Biochemist: The target is a phage head morphogenesis protein from Clostridium, possibly just one domain of it.

Target sequence: MNHKHTAEEIQKFVESLYAKSDEMIKELLKHQYKGKKQLEEEVMNLIFTYVVQNDMMNMPRKEQKKEIRKLDKFIDEFYKDDAEKQIGLLYSLLEENTDKVFKFYNYNVDKKEVKKIVKQSYKGRHFSENVWDNETQTAKYMKKQLFDFIQGKINVNQITKKITDLFGNSHYEARRLAETEVARCQSAAFDKFGNEVGIKKVKYRATLCNSCDKCKADDGKSFDFKDKIELPRHPFCQCYYDIVE

Starting binder: MADEESKAARALMQDAIRLQRFLRGAIELHRQGNGAAGESEGDSEEDEELRRLLREQREELIRQFREDEDEDEEEYIRFEMDDRRRRRRRRR

Here is the predicted structure of the unmutated complex.
Amino acid sequence: MNHKHTAEEIQKFVESLYAKSDEMIKELLKHQYKGKKQLEEEVMNLIFTYVVQNDMMNMPRKEQKKEIRKLDKFIDEFYKDDAEKQIGLLYSLLEENTDKVFKFYNYNVDKKEVKKIVKQSYKGRHFSENVWDNETQTAKYMKKQLFDFIQGKINVNQITKKITDLFGNSHYEARRLAETEVARCQSAAFDKFGNEVGIKKVKYRATLCNSCDKCKADDGKSFDFKDKIELPRHPFCQCYYDIVE
Amino acid sequence: MADEESKAARALMQDAIRLQRFLRGAIELHRQGNGAAGESEGDSEEDEELRRLLREQREELIRQFREDEDEDEEEYIRFEMDDRRRRRRRRR
Repeated sequence: MNHKHTAEEIQKFVESLYAKSDEMIKELLKHQYKGKKQLEEEVMNLIFTYVVQNDMMNMPRKEQKKEIRKLDKFIDEFYKDDAEKQIGLLYSLLEENTDKVFKFYNYNVDKKEVKKIVKQSYKGRHFSENVWDNETQTAKYMKKQLFDFIQGKINVNQITKKITDLFGNSHYEARRLAETEVARCQSAAFDKFGNEVGIKKVKYRATLCNSCDKCKADDGKSFDFKDKIELPRHPFCQCYYDIVE
Repeated sequence: MADEESKAARALMQDAIRLQRFLRGAIELHRQGNGAAGESEGDSEEDEELRRLLREQREELIRQFREDEDEDEEEYIRFEMDDRRRRRRRRR
């Protein structure tokens, strides 16, 4: 049998796949932090340059148009670069993790099959489409807030909170997607392996999940391989299977 | 768990408070420049010296902002990686 591992070994292995996603997210956060600080500096420069009344910008319309155009360009370029960086990092992570699942079970697979698993859609969408949607939507919201700030519709305190919130949302969406795709690729690689070697029964494990009642209720249950619950069940789901026979 | 959520909330609030402090400093320096300039319209030499001094103070505030940026990057990353808020956002 190509899968002689204890339950503890399987849990530590699956947990290690999420540790690799943490490394990816840290790298992305460095890029996002630099963009956040650059934007904050630009806001500070606006305050140095133009009239501020009651904590609101009050600049001539000609200068409003110039500053809006400059910030729109910065925001569009930043979130395009951030999306491309996130996609590249995630693609590399998922290829590595998928290959590691097959190696963990001592199952040989060619690189085309690894790439096929990574490129599979999840709930009708590829992960790159989700990255573009998330980053494009965030860029749109950020441009709206900066537009309102330049026009004196929101004050210094409000723009500060909006910048902080929108960068926090970018991190949240990136982590949500990365962890969900790690789970999907782990499950897809396990399914490929199990089908090829004829696994008959599996045991559901929710030992890495800490907040979903449905997942915890199924922990320790046995399923026929062909009838098992499809994973992940939801965003951030980290459930996995042990092999019974 | 409550303690970790409280730490995360305080760290996020501190980041926002830090930014607000720098932006308020910028507003104050701008107001000082406007007040002084309005008082001495006809004397170009005194106006030039005041504008130079305020520009130097603005440059120093920017320098402090950038210096804090370098020191705070690791703290920001630690805060964002400690993400009890993501687990709360999953509840619907």

Structural biologist: Every structure and binding outcome here comes from computation, not experiment.

Biochemist: What do Q20L and H30S do in the binder's first helix?

Structural biologist: Together they give a predicted gain and become the running best. Q20 only grazes the target's N157 and T160, while leucine rests against both and adds V156, plausibly a better nonpolar fit. The smaller S30 gives up histidine's packing against target Y50 and V51, and hydrogen-bonds to the backbone of I47 and Y50 instead of F48 and Y50. Either substitution could be responsible.

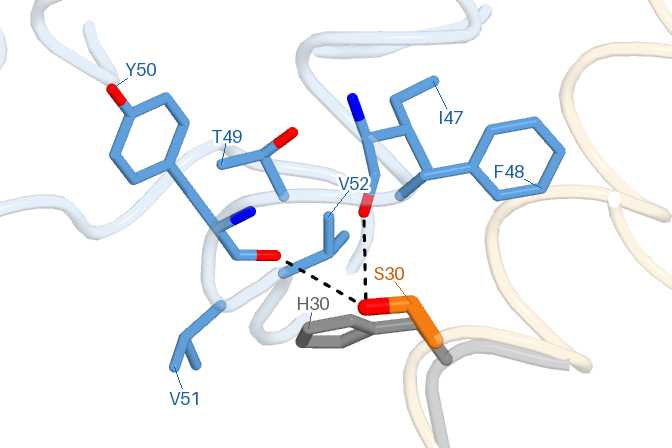
H30S beside target I47, F48, Y50 and V51, with the old side chain gray, the new one orange and target residues blue. Each close-up shows one of several predicted models, with close polar atoms joined by dashes; the text follows the consensus of the predictions, so the two can differ.

Biochemist: And adding L12M and N34R?

Structural biologist: The prediction is essentially unchanged, so neither is kept. Methionine, like leucine, just brushes target T164. Arginine improves on N34's faint contact, lying against target Y50 and V51 and hydrogen-bonding to the backbone of T49 and Y50. However, the binder's S30 loses contacts nearby, which may cancel any benefit.

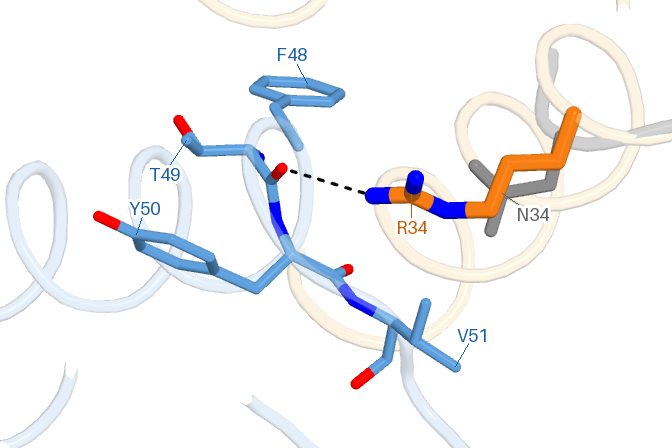
N34R beside target T49, Y50 and V51.

Biochemist: What about R58L, L61N, E69R and E73Q in the second helix?

Structural biologist: That candidate is far less likely to bind, by the model, and cannot be placed reliably. In the running best, binder R58 and L61 cover target F48, with L61 also meeting M44, so polar asparagine may suit that greasy surface poorly. E69R and E73Q also add positive charge near the target's K37 and K30. Both explanations are inferences.

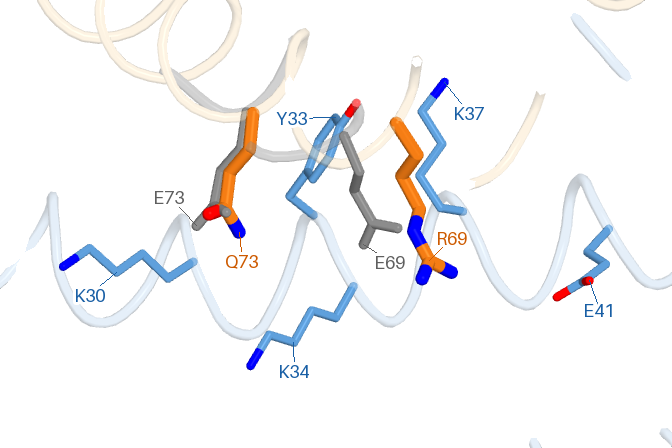
E73Q and E69R with target K30, Y33, K34 and K37.

Biochemist: How do R18Q, I62H, R88N and R91L fare?

Structural biologist: They bring a large predicted loss, with no trustworthy arrangement of the complex. I suspect I62H, since isoleucine sits against target E41, M44 and F48, and histidine is more polar and differently shaped. Binder R18 lies near the like-charged target K37, and R88 and R91 have no stable contacts to lose. Still, nothing isolates the cause.

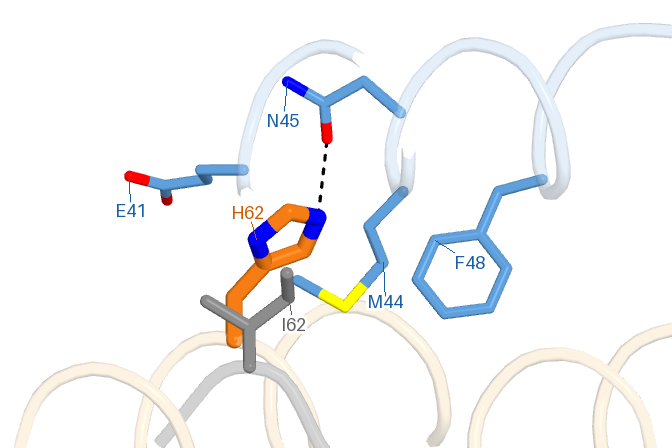
I62H among target E41, M44, N45 and F48.

Biochemist: Take A8S, L23F and R24Y.

Structural biologist: The model rates this combination less likely to bind, and it is dropped. Position 8 stays off the interface, but the binder shifts. L23 nestles among target V43, M44, I47 and V156, whereas F23 has no lasting contact here. R24's salt bridge to target D55 and hydrogen bond to N157 give way to a tyrosine skimming F48 and Y50. The contacts don't reveal what triggers the move.

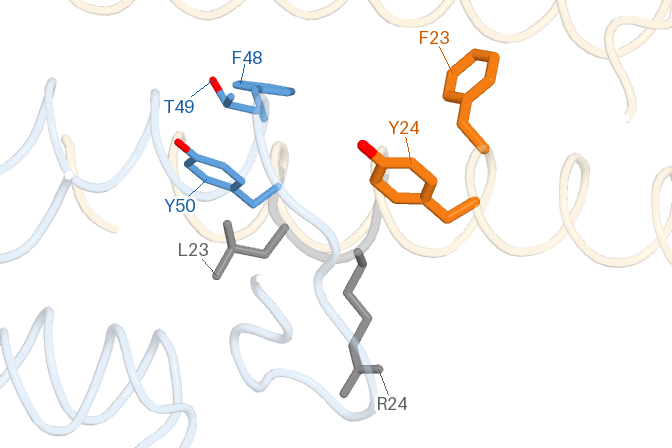
L23F and R24Y with target F48, T49 and Y50, the old binder superimposed on the new pose.

Biochemist: What happens with L29F, R58F and I62R?

Structural biologist: A predicted loss, so the running best stands. F58 spreads over target M44, N45 and F48, and R62 forms a salt bridge with E41. But R62 gives up isoleucine's contact with M44 and F48, binder position 29 leaves F48, and the binder again moves. The new contacts apparently fail to make up for the old fit.

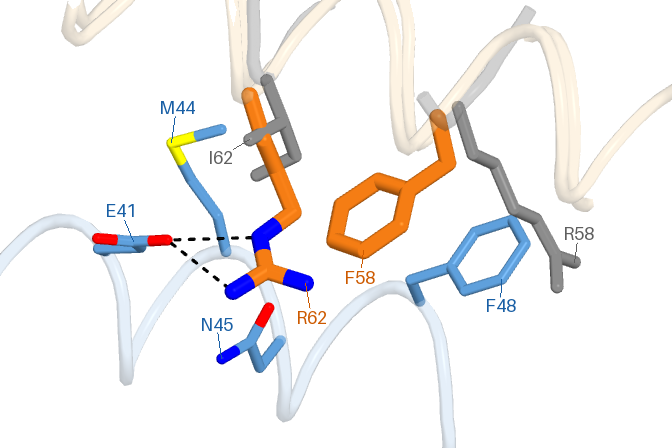
I62R and R58F near target E41, M44, N45 and F48.

Biochemist: And Q14R, D15N, E39S and R85E?

Structural biologist: Predicted binding stays about level, and they are set aside. Of these binder residues, only D15 holds the target, through a salt bridge to K36 that asparagine loses. That bridge seems dispensable, though a new hydrogen bond from binder D72 to target Y33 may compensate.

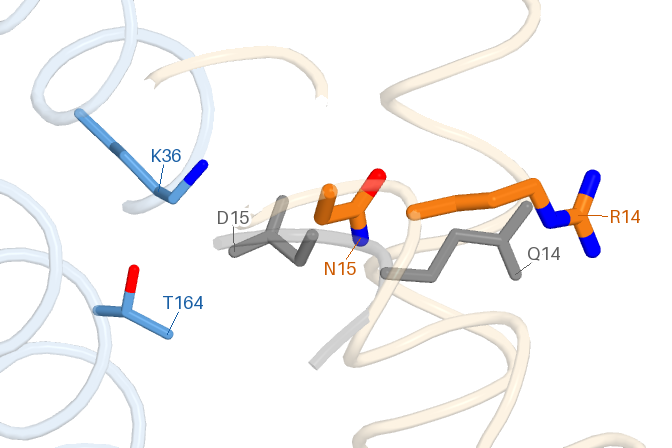
D15N and Q14R with target K36 and T164.

Biochemist: What comes of R24Y, E73M and E80V?

Structural biologist: This candidate is more likely to bind, by the model, and becomes the running best. Y24 now rests against target D55, with a hydrogen bond replacing arginine's salt bridge. M73 keeps glutamate's contacts with target K30 and Y33 and adds K34; methionine may suit the lysines' hydrocarbon stems. V80 still meets target H171, but loses the hydrogen bond to it and the contact with L29. Elsewhere, binder R88 pairs with target D22. The credit can't be divided.

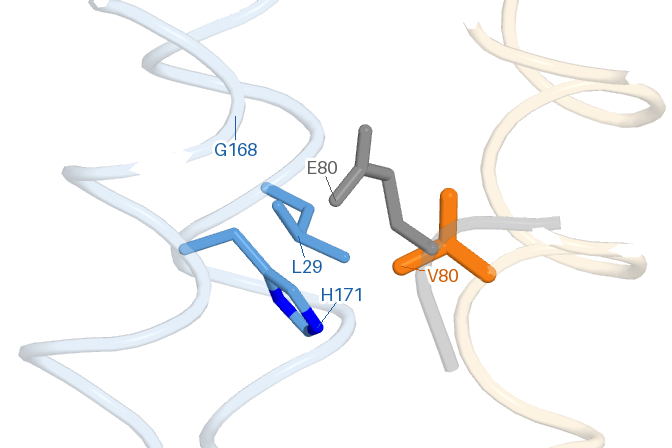
E80V beside target L29, G168 and H171.

Biochemist: How about A26V and I27K?

Structural biologist: Predicted binding falls sharply, and the model finds no convincing placement. Binder A26 lies against target I47 and F48, where valine may be too bulky. I27 sits among target I47, V52 and V156, a nonpolar patch likely to disfavor a charged lysine.

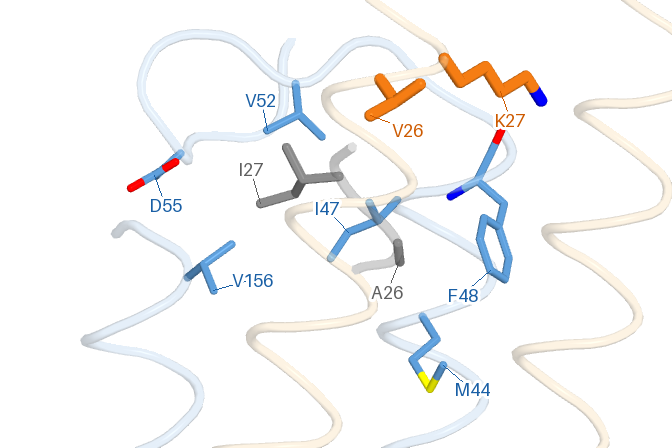
I27K and A26V laid onto the earlier design's pose, with target I47, F48, V52 and V156.

Biochemist: And A26I with S30T and E74D?

Structural biologist: Another large predicted loss, again without a dependable pose. Threonine adds a methyl where binder S30 meets the backbone of target I47, and the shorter aspartate may weaken E74's salt bridge to target K30. Both candidates that enlarge A26 fare badly, suggesting little room there, although neither changes it alone.

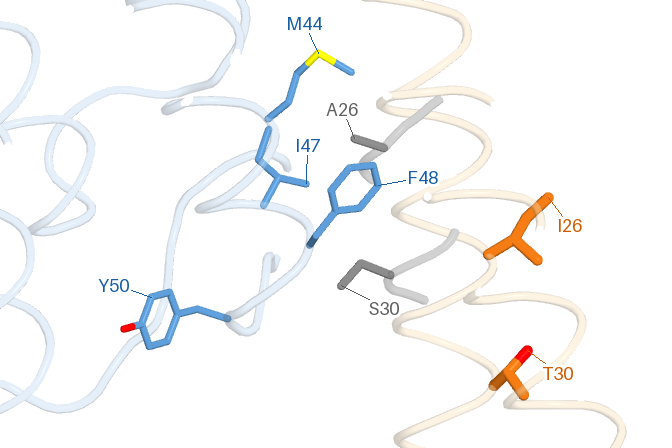
S30T and A26I laid onto the earlier design's pose, with target M44, I47, F48 and Y50.

Biochemist: What do L23F, N34W, R84I and R91G give?

Structural biologist: A predicted gain, and all four join the running best. F23 now occupies leucine's site among target V43, M44, I47 and V156, perhaps filling it more fully, so the earlier loss doesn't mean phenylalanine cannot fit. W34 lies against target Y50 and V51, where asparagine hardly reaches. I84 keeps contact with target R175 but surrenders arginine's hydrogen bonds and its salt bridges to D22 and E179. G91, like R91, only grazes the target loop around L208. The added aromatic surface is a plausible cause, but isn't isolated.

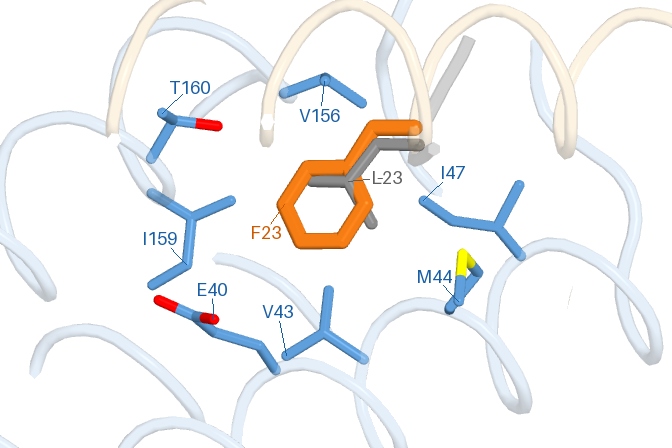
L23F among target V43, M44, I47 and V156.

Biochemist: What about A8S, G25S and A36V?

Structural biologist: The model sees no real difference, and they aren't retained. None of these first-helix positions holds a contact with the target before or after, which probably explains it.

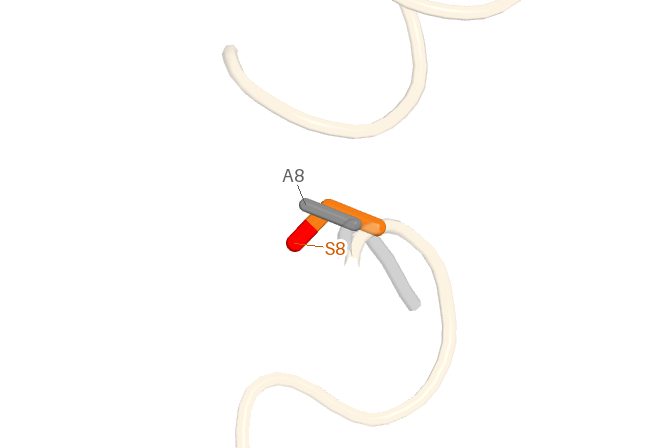
A8S, with no target residue near enough to draw.

Biochemist: And R63A with E69M?

Structural biologist: It is a predicted tie, leaving the running best in place. Binder position 63 stays clear of the target. M69 keeps glutamate's contact with target K37 and adds Y33, with no evident benefit.

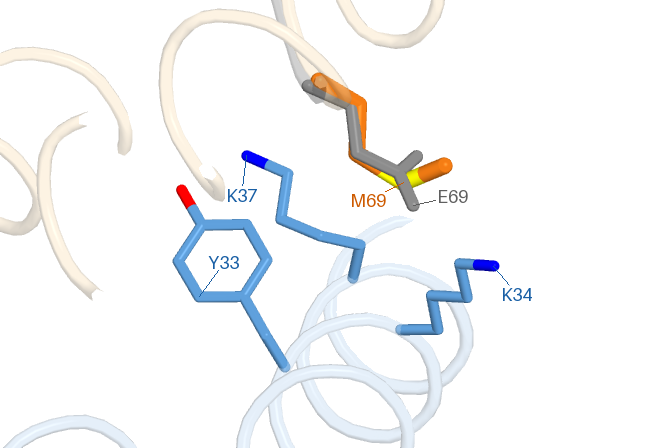
E69M beside target Y33, K34 and K37.

Biochemist: How do D15E and L19F turn out?

Structural biologist: By the model, that pair is less likely to bind, so it is discarded. E15 preserves the salt bridge with target K36 but trades a hydrogen bond to Y33 for simple contact. L19 spans target E40 and T160, whereas phenylalanine leaves T160 and meets K37 and E40. Since the D15N candidate holds level, I lean toward L19F as the cause.

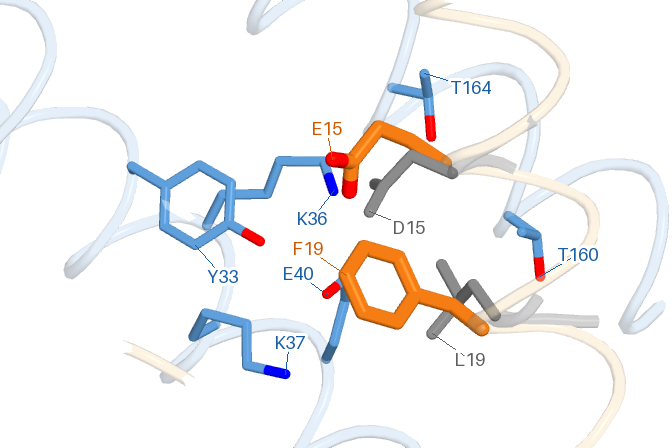
D15E and L19F with target Y33, K36, K37, E40 and T160.

Biochemist: What about A36V, E56R and F65Y?

Structural biologist: They leave the prediction about where it is and aren't kept. Binder positions 36 and 56 stay off the interface. F65 lies against target K37, E40, E41 and M44; tyrosine loses E41 but hydrogen-bonds to K37 and E40. Those bonds may merely repay the cost of taking its hydroxyl out of water.

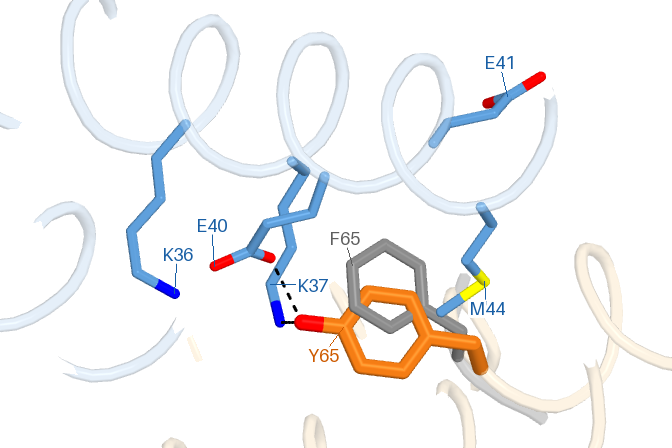
F65Y among target K37, E40, E41 and M44.

Biochemist: Which design comes out best overall?

Structural biologist: The one carrying Q20L, L23F, R24Y, H30S, N34W, E73M, E80V, R84I and R91G. It is predicted to be far more likely to bind than the start, with a confidently modelled interface.

Final binder: MADEESKAARALMQDAIRLLRFFYGAIELSRQGWGAAGESEGDSEEDEELRRLLREQREELIRQFREDEDEDMEEYIRFVMDDIRRRRRRGR

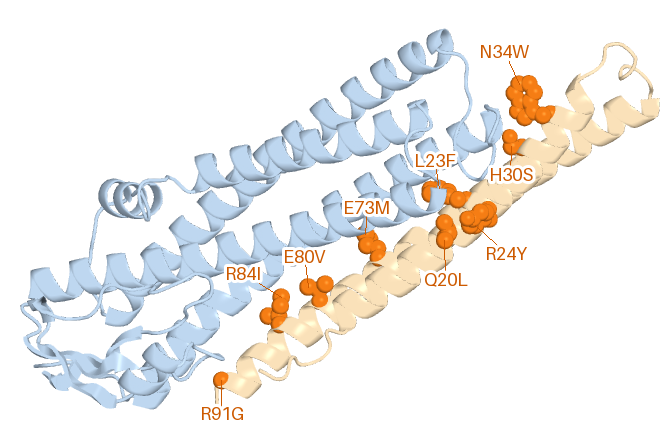
The whole final complex, with the target pale blue, the binder pale orange and side chains that differ from the start as orange spheres.

Biochemist: So what does this target want from a binder?

Structural biologist: The predictions favor a nonpolar core from the first helix: leucines at 19 and 20 by target T160, and phenylalanine at 23 and isoleucine at 27 against I47 and V156. They favor small residues at 26 and 30, with serine at 30 bonding to the target backbone. The best design also has tyrosine at 24 by target D55 and tryptophan at 34 against Y50 and V51.

In the second helix, they favor keeping L61 and I62 over target F48, and an aromatic ring at 65 by M44. Farther along, nonpolar M73, V80 and I84 accompany gains against target Y33, H171 and R175, respectively.

They argue against enlarging binder positions 19 or 26, and against polar or charged residues at 27, 61 or 62. Extra polar contacts alone don't assure a predicted gain, and changes away from the interface do little. Because substitutions come in groups, each single-position preference remains an inference.